Side-chain replacements in an antibody Fv against an FeS cluster biogenesis protein

The target is an FeS cluster biogenesis domain-containing protein from Ligilactobacillus saerimneri, possibly a single domain of it: MAQITITPAALAILKQKELTDKTMLLITDDAGGKYSIDGGACSIGGKFSIIIVDELEPQYDIKLEGPEGINFYTSNYDMTFLGDGLKLDAKYGALRLSNSNKLLDTFLGIADAKDILAYLDDKSNTEVGNC

The starting binder is an antibody Fv: VH: EVQLVQSGAEVKKPGASVKVSCKASGYKFTLRAIYWVRQAPGQGLEWIGEIIKFTDRINFNEKFKSRATLTVDTSTSTAYLELSSLRSEDTAVYYCARGSGFDYWGQGTLVTVSS VL: DIQMTQSPSSLSASVGDRVTITCKASQNILHILAWFQQKPGKAPKGLIRSASHLESGVPSRFSGSGSGTDFTLTISSLQPEDFATYYCQQAFISLWTFGQGTKVEIK

Here is the predicted structure of the unmutated complex.
């Protein structure tokens, strides 16, 4: 059973940003899925984001058990980088993520899935990539 | 093609500020990270910070957090690094780079801090 | 922070030599390590990502190996254009750090 500890400081930020009672993904930015940030799979596991979704895709079937009103989900792929003993904290107004072994990210990105998908439908730039 | 073009060399006095620009082209600018890295003369590479406009991510090496500001102008696809309270040890070439793997780099901007 | 330690700090070699550079991380970073080449007066250039994946346009004489804490960059037959400084960099956590560099010089 995957769990996430959320400190009072982090909870305050989540409430300030109106993320309570939202369905959220906690994923790596470069996972290569439909919500990929920073161009997909060119780098692995260096950055994480909270993605607000209206519906859960089948691959996001792991709930991170935390306080009531905080609904984080992730995938098996993302769990490879997240690991055990997840803790969400805050410092200098930024959400910080760690596991039982190490610090994972000092500034989580936050985006709405609809905005990501709308931006990705824009074909005005085509980049050459190997990912 | 992806390009990152930086502003020209700067000479500054201690205590001043410098603002280096990095104009990007050839990709979806707001979705990708812009990284800032510097290299003092004869030294290695030092990460300063990163910005992703789309997710409002601005992250710093703690060493620079109190003196550095990262911004983006989406209308011109330009990222900026501003470093204040300059000291002689801030003399370096400042680079912008794109992507988690640093797959594209700007040409570098020499900032010289001298009396 | 994750410290990245390269060895040697410099080496001298001849064209055609096999060159090996090592990089040690202070903690397990899986395979999430990149190698860069930098020539004087130029920006760094990515060579290898994910420990062993060559970037586009990188000659096959370059190879990378390792996982966990110990990583190796190998140049199988050194060419004149390979005299440069090489850096490793961990991308495992967001506070990305570079090794101190390895200067490869002509003998």
């Amino acid at each position: 059973m995957a769990q996430i500890t959320i400190t009072p400081a982090a909870l305050a930020i989540l409430k300030q940003k109106e993320l309570t009672d939202k369905t959220m993904l906690l994923i790596t930015d470069d996972a290569g899925g439909k919500y990929s940030i920073d161009g997909g799979a060119c780098s692995i596991g260096g950055k994480f984001s909270i993605i607000i979704v209206d519906e859960l895709e089948p691959q996001y079937d792991i709930k991170l058990e935390g306080p009531e009103g905080i609904n984080f989900y992730t995938s098996n792929y993302d769990m490879t980088f997240l690991g055990d003993g997840l803790k969400l904290d805050a410092k200098y107004g930024a959400l910080r993520l760690s596991n039982s072994n190490k610090l994972l990210d000092t500034f989580l990105g936050i985006a709405d899935a609809k905005d990501i998908l709308a931006y990705l439908d824009d074909k005005s730039n085509t980049e050459v990539g190997n990912c | 093609e992806v390009q990152l073009v930086q502003s020209g060399a700067e000479v500054k006095k201690p205590g001043a500020s410098v603002k280096v620009s990095c104009k990007a082209s050839g990709y979806k600018f707001t979705l990708r990270a812009i990284y800032w890295v510097r290299q003092a003369p004869g030294q290695g590479l030092e990460w300063i910070g990163e910005i992703i406009k789309f997710t409002d991510r601005i992250n710093f090496n703690e060493k620079f957090k109190s003196r550095a500001t990262l911004t983006v102008d989406t209308s011109t696809s330009t990222a900026y690094l501003e470093l204040s309270s300059l000291r002689s040890e801030d003399t370096a070439v400042y680079y912008c780079a794109r992507g988690s793997g640093f797959d594209y780099w700007g040409q570098g901007t020499l900032v010289t801090v001298s009396s | 922070d994750i410290q990245m330690t390269q060895s040697p700090s410099s080496l001298s070699a001849s064209v055609g030599d096999r060159v090996t550079i090592t990089c040690k991380a202070s903690q397990n970073i899986l395979h999430i390590l990149a190698w860069f080449q930098q020539k004087p007066g130029k920006a760094p250039k990515g060579l290898i990502r994910s420990a062993s994946h060559l970037e586009s346009g990188v000659p096959s004489r370059f190879s990378g190996s390792g996982s966990g804490t110990d990583f190796t960059l190998t140049i199988s037959s050194l060419q004149p254009e390979d005299f440069a400084t090489y850096y490793c960099q961990q991308a495992f956590i967001s506070l990305w750090t570079f090794g101190q560099g390895t200067k490869v010089e002509i003998k």

Binder residues carry H: or L: for the heavy or light chain and are numbered sequentially along each chain. Target residues have no prefix. The site spans the loop region from Ile37 to Lys47, the stretch from Lys102 to Ile110, and a helix bearing Asp115, Ile116 and Tyr119. Structures and outcomes alike are computed rather than measured, so treat them as plausible guesses.

The first trial is H:Thr55→Trp/H:Gly101→Ile. The threonine, in CDR-H2, rests against Ile37, Gly109 and Ile110 and shares a backbone hydrogen bond with Ile110, while the CDR-H3 glycine only grazes Cys42. Honestly, this mutant looks like a large step backward in predicted binding. No reliable bound arrangement emerges. Both replacements add bulk, so crowding is plausible, but neither can be singled out.

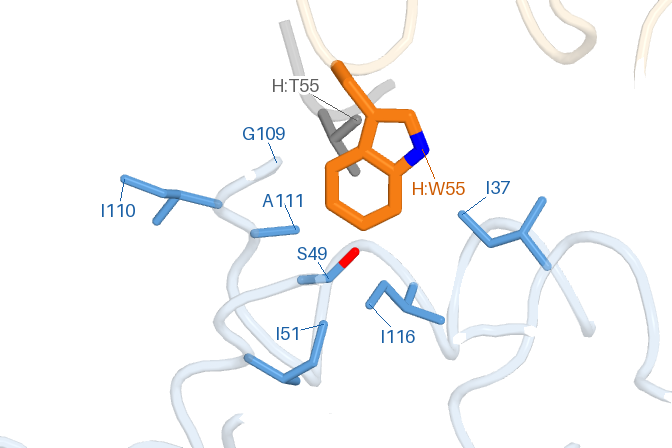
H:Thr55→Trp near Ile37, Gly109 and Ile110, with the old side chain gray, the new one orange and target residues blue. Each close-up shows one of several predicted models, with close polar atoms joined by dashes; the text counts only contacts that most of the models share.

Still on the starting design, H:Ile58→Leu alters a CDR-H2 residue that just brushes Phe107. The short version: likely worse binding. The variant cannot be placed with confidence, and so faint an original contact does not explain the loss.

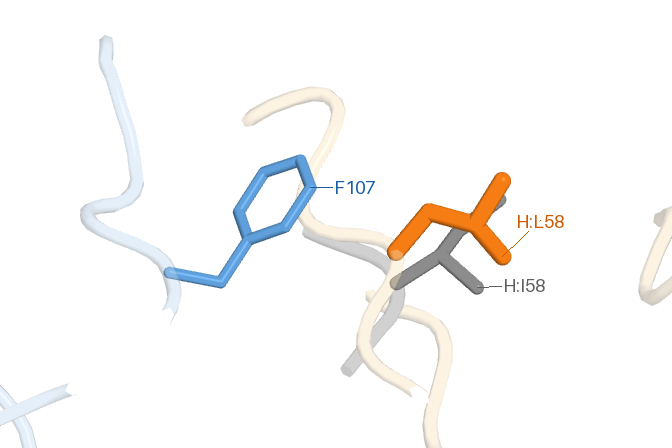
H:Ile58→Leu beside Phe107.

H:Phe54→Pro replaces a CDR-H2 ring that lies against Asp115, Ile116 and Tyr119. Carrying it, the binder is predicted to interact far more weakly than the running best. Its position on the target becomes uncertain. Proline restricts the backbone and has little reach, so it may distort the loop or leave the helix uncovered.

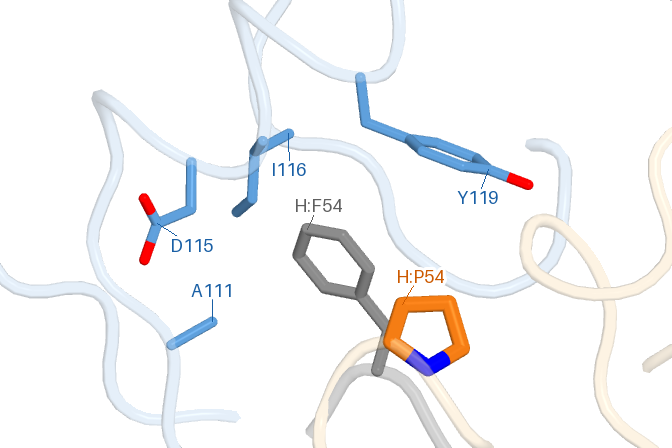
H:Phe54→Pro, laid onto the earlier design's pose, with Asp115, Ile116 and Tyr119.

L:Gln27→Asp changes a CDR-L1 residue in marginal contact with Lys102. If it is introduced, binding is expected to improve, and this variant becomes the running best. The aspartate sits against Lys102 and forms a salt bridge, the likely source of the gain, since a neutral amide cannot offer that charge pairing. Elsewhere, L:Arg49 meets Cys42, while H:Leu31 gains contact with Ile37 and loses its backbone hydrogen bond to Asp38.

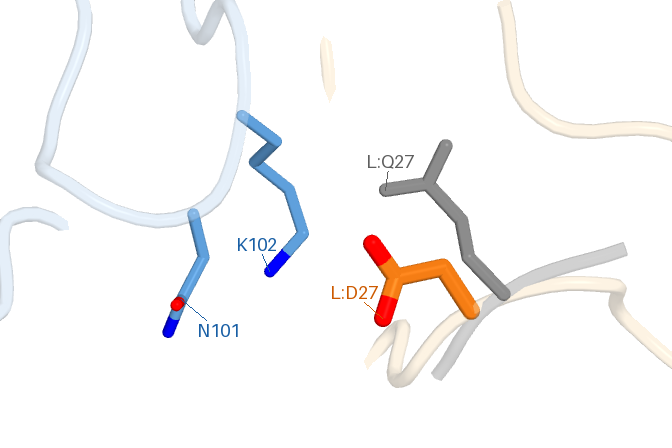
L:Gln27→Asp with Asn101 and Lys102.

Next comes L:Ile32→Met/L:Ile93→Thr. In the running best, the first isoleucine (CDR-L1) touches Phe81, and the second (CDR-L3) lies along Lys102, Leu103 and Leu104. This mutant looks like a wash in the prediction and is set aside. Methionine extends its reach to Asp30, Ile44 and Gly45, whereas threonine keeps only Leu104. The effects may cancel, or both may be small.

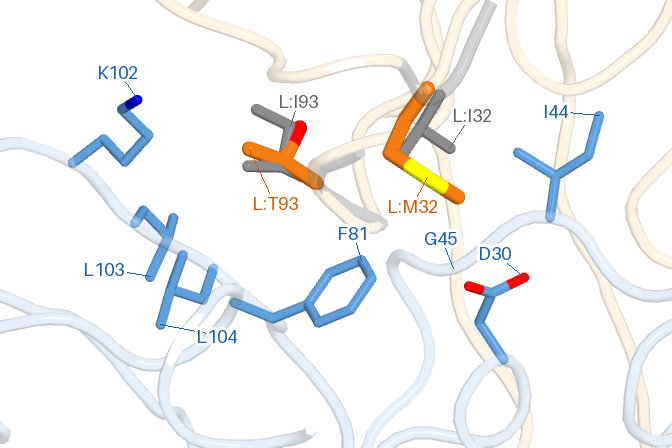
L:Ile32→Met/L:Ile93→Thr with Asp30, Ile44, Phe81, Lys102 and Leu104.

L:Asp27→Asn/L:Arg49→Leu replaces the partner of Lys102 and the framework arginine that touches Cys42. The short version: likely much worse binding. There is no dependable model of this complex. Asparagine has aspartate's shape without its charge, so a lost salt bridge is a reasonable explanation, although removing the arginine may also matter.

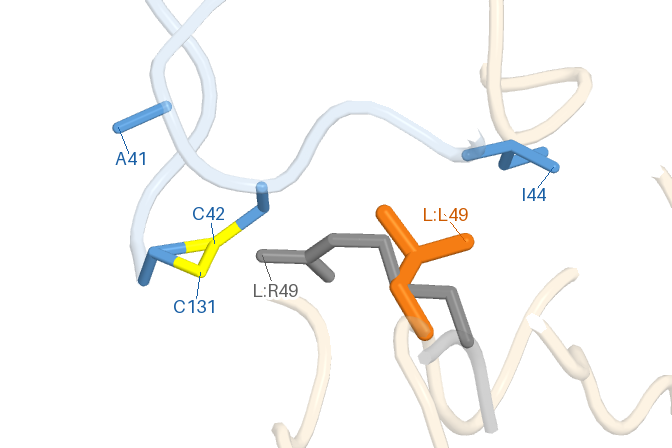
L:Arg49→Leu near Ala41, Cys42 and Cys131.

L:Asp27→Gln/L:Ile93→Thr restores the original residue opposite Lys102 and shortens the side chain along Lys102 to Leu104. With this pair, the modelled interaction is far weaker than that of the running best. No convincing placement is found. Since the threonine is tolerated alongside L:Met32, suspicion falls mainly on the missing negative charge.

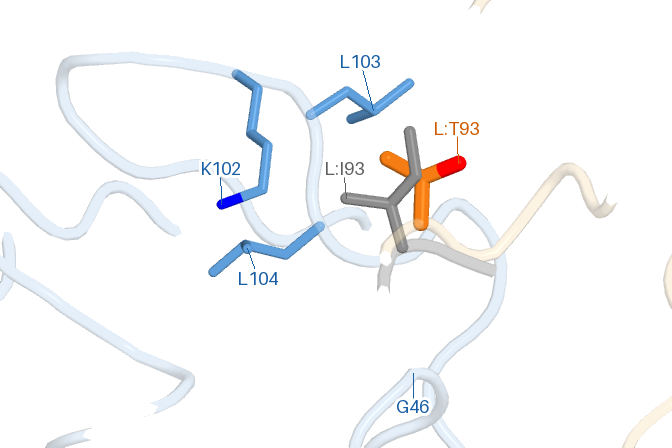
L:Ile93→Thr with Gly46, Lys102, Leu103 and Leu104.

In H:Tyr27→Arg/L:Ala91→Leu, the CDR-H1 tyrosine scarcely reaches Glu127, and the CDR-L3 alanine touches Ile44 and shares a backbone hydrogen bond with Gly46. If both replacements are introduced, predicted binding stays about the same, so neither is kept. Arginine settles against Thr126, and leucine preserves the alanine's contacts. A bond between backbones can survive a change of side chain, which may explain the tolerance at L:91.

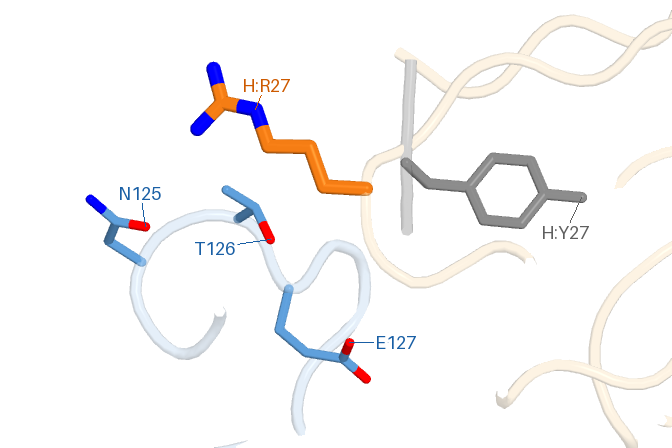
H:Tyr27→Arg near Asn125, Thr126 and Glu127.

H:Phe54→Ile/L:Ser50→His changes the ring on Asp115, Ile116 and Tyr119 together with a CDR-L2 serine that has no consistent target contact. Honestly, this mutant looks like a large improvement in computed binding, and it becomes the running best. Isoleucine lies against Ile37 and Tyr119, while histidine hydrogen bonds to Asp30 and the Ser43 backbone. A branched aliphatic group may fit well between loop and helix, and histidine apparently reaches polar partners that serine cannot. The trial does not separate their contributions.

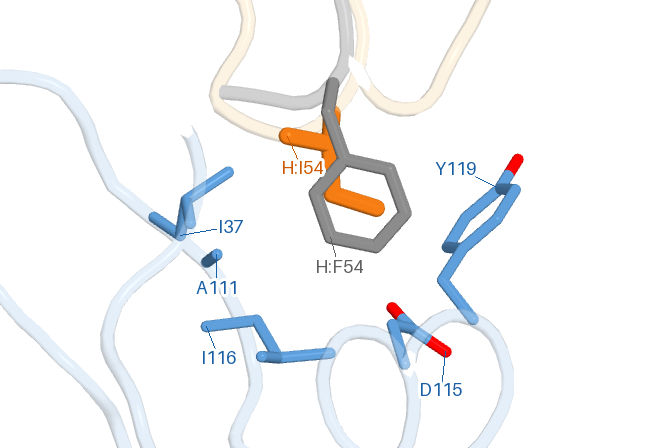
H:Phe54→Ile with Ile37, Asp115, Ile116 and Tyr119.

L:Leu30→Lys/L:Trp96→Asp puts charges in place of a CDR-L1 leucine that skims Thr80 and a CDR-L3 tryptophan resting on Gly45. The short version: likely no change, and the running best stands. Lysine only brushes Thr80 and Phe81, and aspartate makes no lasting contact. Neither original side chain seems to contribute much in this design.

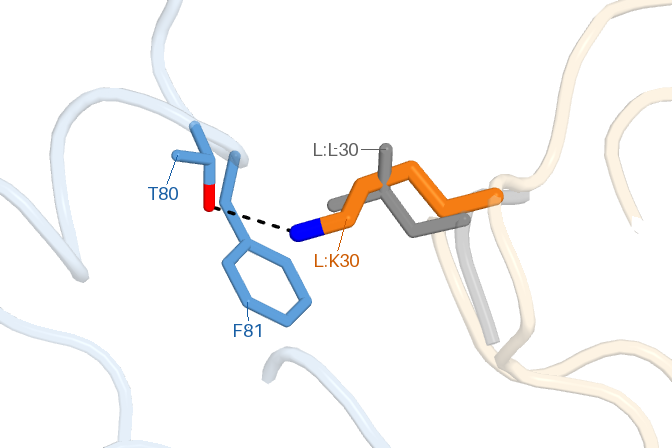
L:Leu30→Lys beside Thr80 and Phe81.

H:Lys28→Ile replaces a CDR-H1 lysine that forms a salt bridge with Asp122. Carrying it, the binder has a predicted interaction that roughly matches the running best, which stays in place. Isoleucine touches Tyr119 and Asn125, and its backbone hydrogen bonds to Glu127. These contacts may compensate, or this particular salt bridge may be worth little, as is common where water competes for the charges.

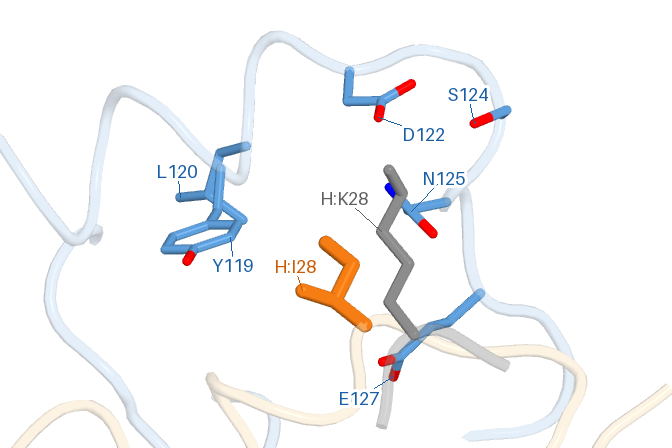
H:Lys28→Ile with Tyr119, Asp122, Asn125 and Glu127.

H:Gly99→Glu/L:Ile93→Thr involves a CDR-H3 glycine that grazes Asp38 and the isoleucine now touching Lys102 and Leu104. If the pair is introduced, binding is expected to improve greatly, and both replacements are carried forward. Glutamate lies against Ile44 and forms a salt bridge with Lys47, despite the like charge of nearby Asp38. Threonine again keeps only Leu104. Elsewhere, H:Tyr35 loses its hydrogen bond to Lys47, while H:Leu31 gains a backbone hydrogen bond to Tyr119 and contact with Asp122 and Lys123. The new charge pair is an attractive explanation, but neither replacement is tested alone.

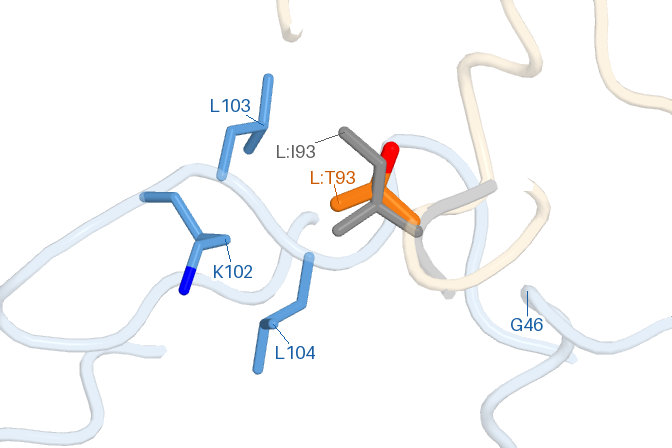
L:Ile93→Thr beside Gly46 and the Lys102 to Leu104 segment.

H:Ile58→Phe/L:His31→Phe alters residues in CDR-H2 and CDR-L1 that lightly touch Phe107 and Phe81, respectively. The mutant looks like a wash in modelled binding and is not retained. Each new ring settles against its neighbouring target phenylalanine. The contacts do not explain why this added packing brings no gain.

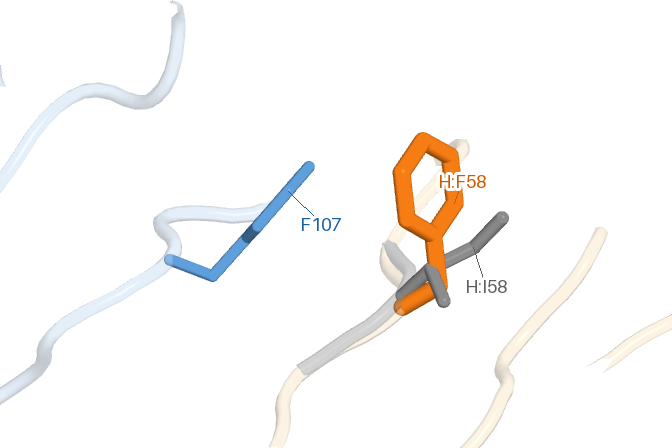
H:Ile58→Phe beside Phe107.

L:Phe92→Ser replaces a CDR-L3 ring in contact with Phe81, Lys102 and Leu104. The short version: likely far worse binding. Serine loses Phe81 and hardly reaches the others, and some heavy-chain contacts shift too. A small polar group presumably cannot cover the nonpolar surface offered by the ring, the leucine and the lysine's hydrocarbon stem. Here the loss can be assigned to a single replacement.

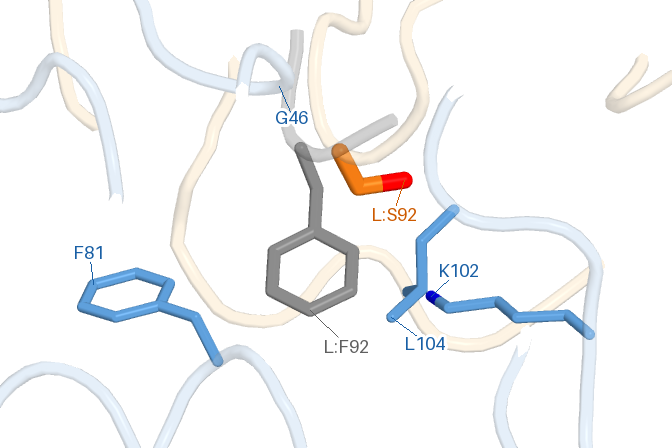
L:Phe92→Ser with Phe81, Lys102 and Leu104.

H:Ile54→Phe/L:Thr93→Ile returns two positions to their starting residues. The isoleucine currently touches Ile37, Asp115 and Tyr119, and the threonine touches Leu104. Carrying both reversions, the binder is predicted to interact far more weakly than the running best. Phenylalanine gives up Ile37 and picks up Ala111 and Ile116, L:Ile93 still touches Leu104, and H:Leu31 loses its recently gained helix contacts. The larger ring may shift how the heavy chain sits, though L:93 could share responsibility. L:His50 and H:Glu99 remain, so they evidently do not sustain the full predicted gain by themselves.

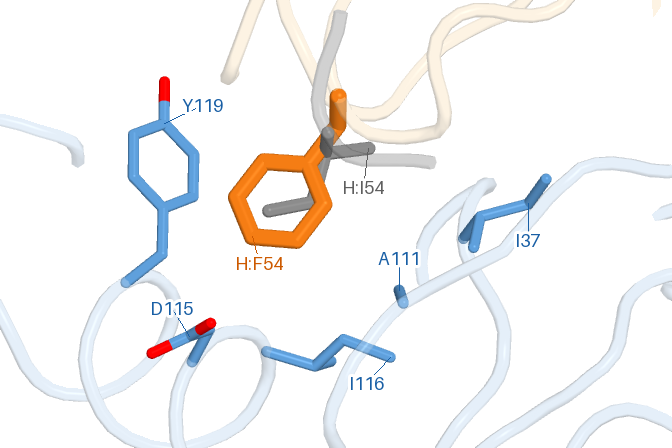
H:Ile54→Phe with Ile37, Ala111, Asp115, Ile116 and Tyr119.

In H:Arg57→Ile/L:Asp27→Ala, the CDR-H2 arginine pairs with Asp105, lies against Lys47 and Phe107, and hydrogen bonds to the backbones of Gly46 and Phe107. The aspartate pairs with Lys102. If both are replaced, binding is expected to weaken sharply. No trustworthy bound structure results. Neither new side chain can make a salt bridge or hydrogen bond, which probably explains the loss, though the share of each is unknown.

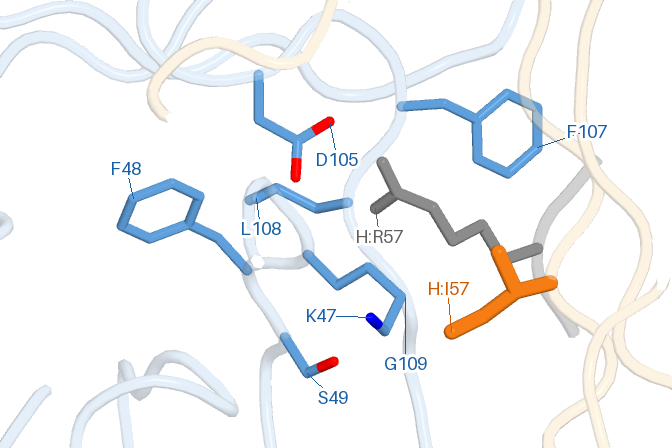
H:Arg57→Ile, laid onto the earlier design's pose, with Lys47, Asp105 and Phe107.

The best design overall carries H:Phe54→Ile/H:Gly99→Glu/L:Gln27→Asp/L:Ser50→His/L:Ile93→Thr. It is predicted to bind far better than the start, with a confidently modelled interface.

Its sequence is: VH: EVQLVQSGAEVKKPGASVKVSCKASGYKFTLRAIYWVRQAPGQGLEWIGEIIKITDRINFNEKFKSRATLTVDTSTSTAYLELSSLRSEDTAVYYCARESGFDYWGQGTLVTVSS VL: DIQMTQSPSSLSASVGDRVTITCKASDNILHILAWFQQKPGKAPKGLIRHASHLESGVPSRFSGSGSGTDFTLTISSLQPEDFATYYCQQAFTSLWTFGQGTKVEIK

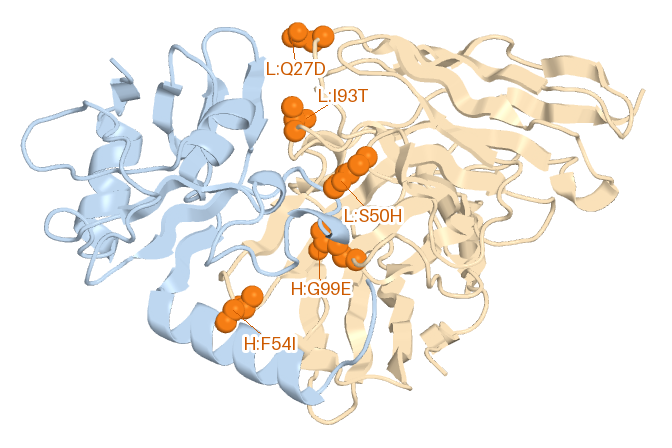
The final complex, with the target pale blue, the binder pale orange and side chains that differ from the start as orange spheres.

For this target, the predictions favor acidic side chains facing Lys102 and Lys47, together with well-fitted nonpolar packing. The clearest evidence, from single replacements, supports aspartate at L:27 opposite Lys102 and a large hydrophobic residue such as phenylalanine at L:92 against Phe81 and Leu104. Paired replacements support glutamate at H:99 by Lys47, isoleucine at H:54 between Ile37 and Tyr119, histidine at L:50 reaching the Ser43 backbone, and threonine at L:93 by Leu104. They also argue, less directly, for keeping H:Arg57 opposite Asp105 and the small H:Thr55 beside Ile110.

The predictions disfavor proline at H:54, leucine at H:58, serine at L:92, a neutral residue at L:27, and added bulk at H:55 and H:101 together. Extra contact from methionine at L:32 or phenylalanines at H:58 and L:31 brings no computed benefit in the combinations tried, so matching charge and shape appears to count for more than simply touching more of the target.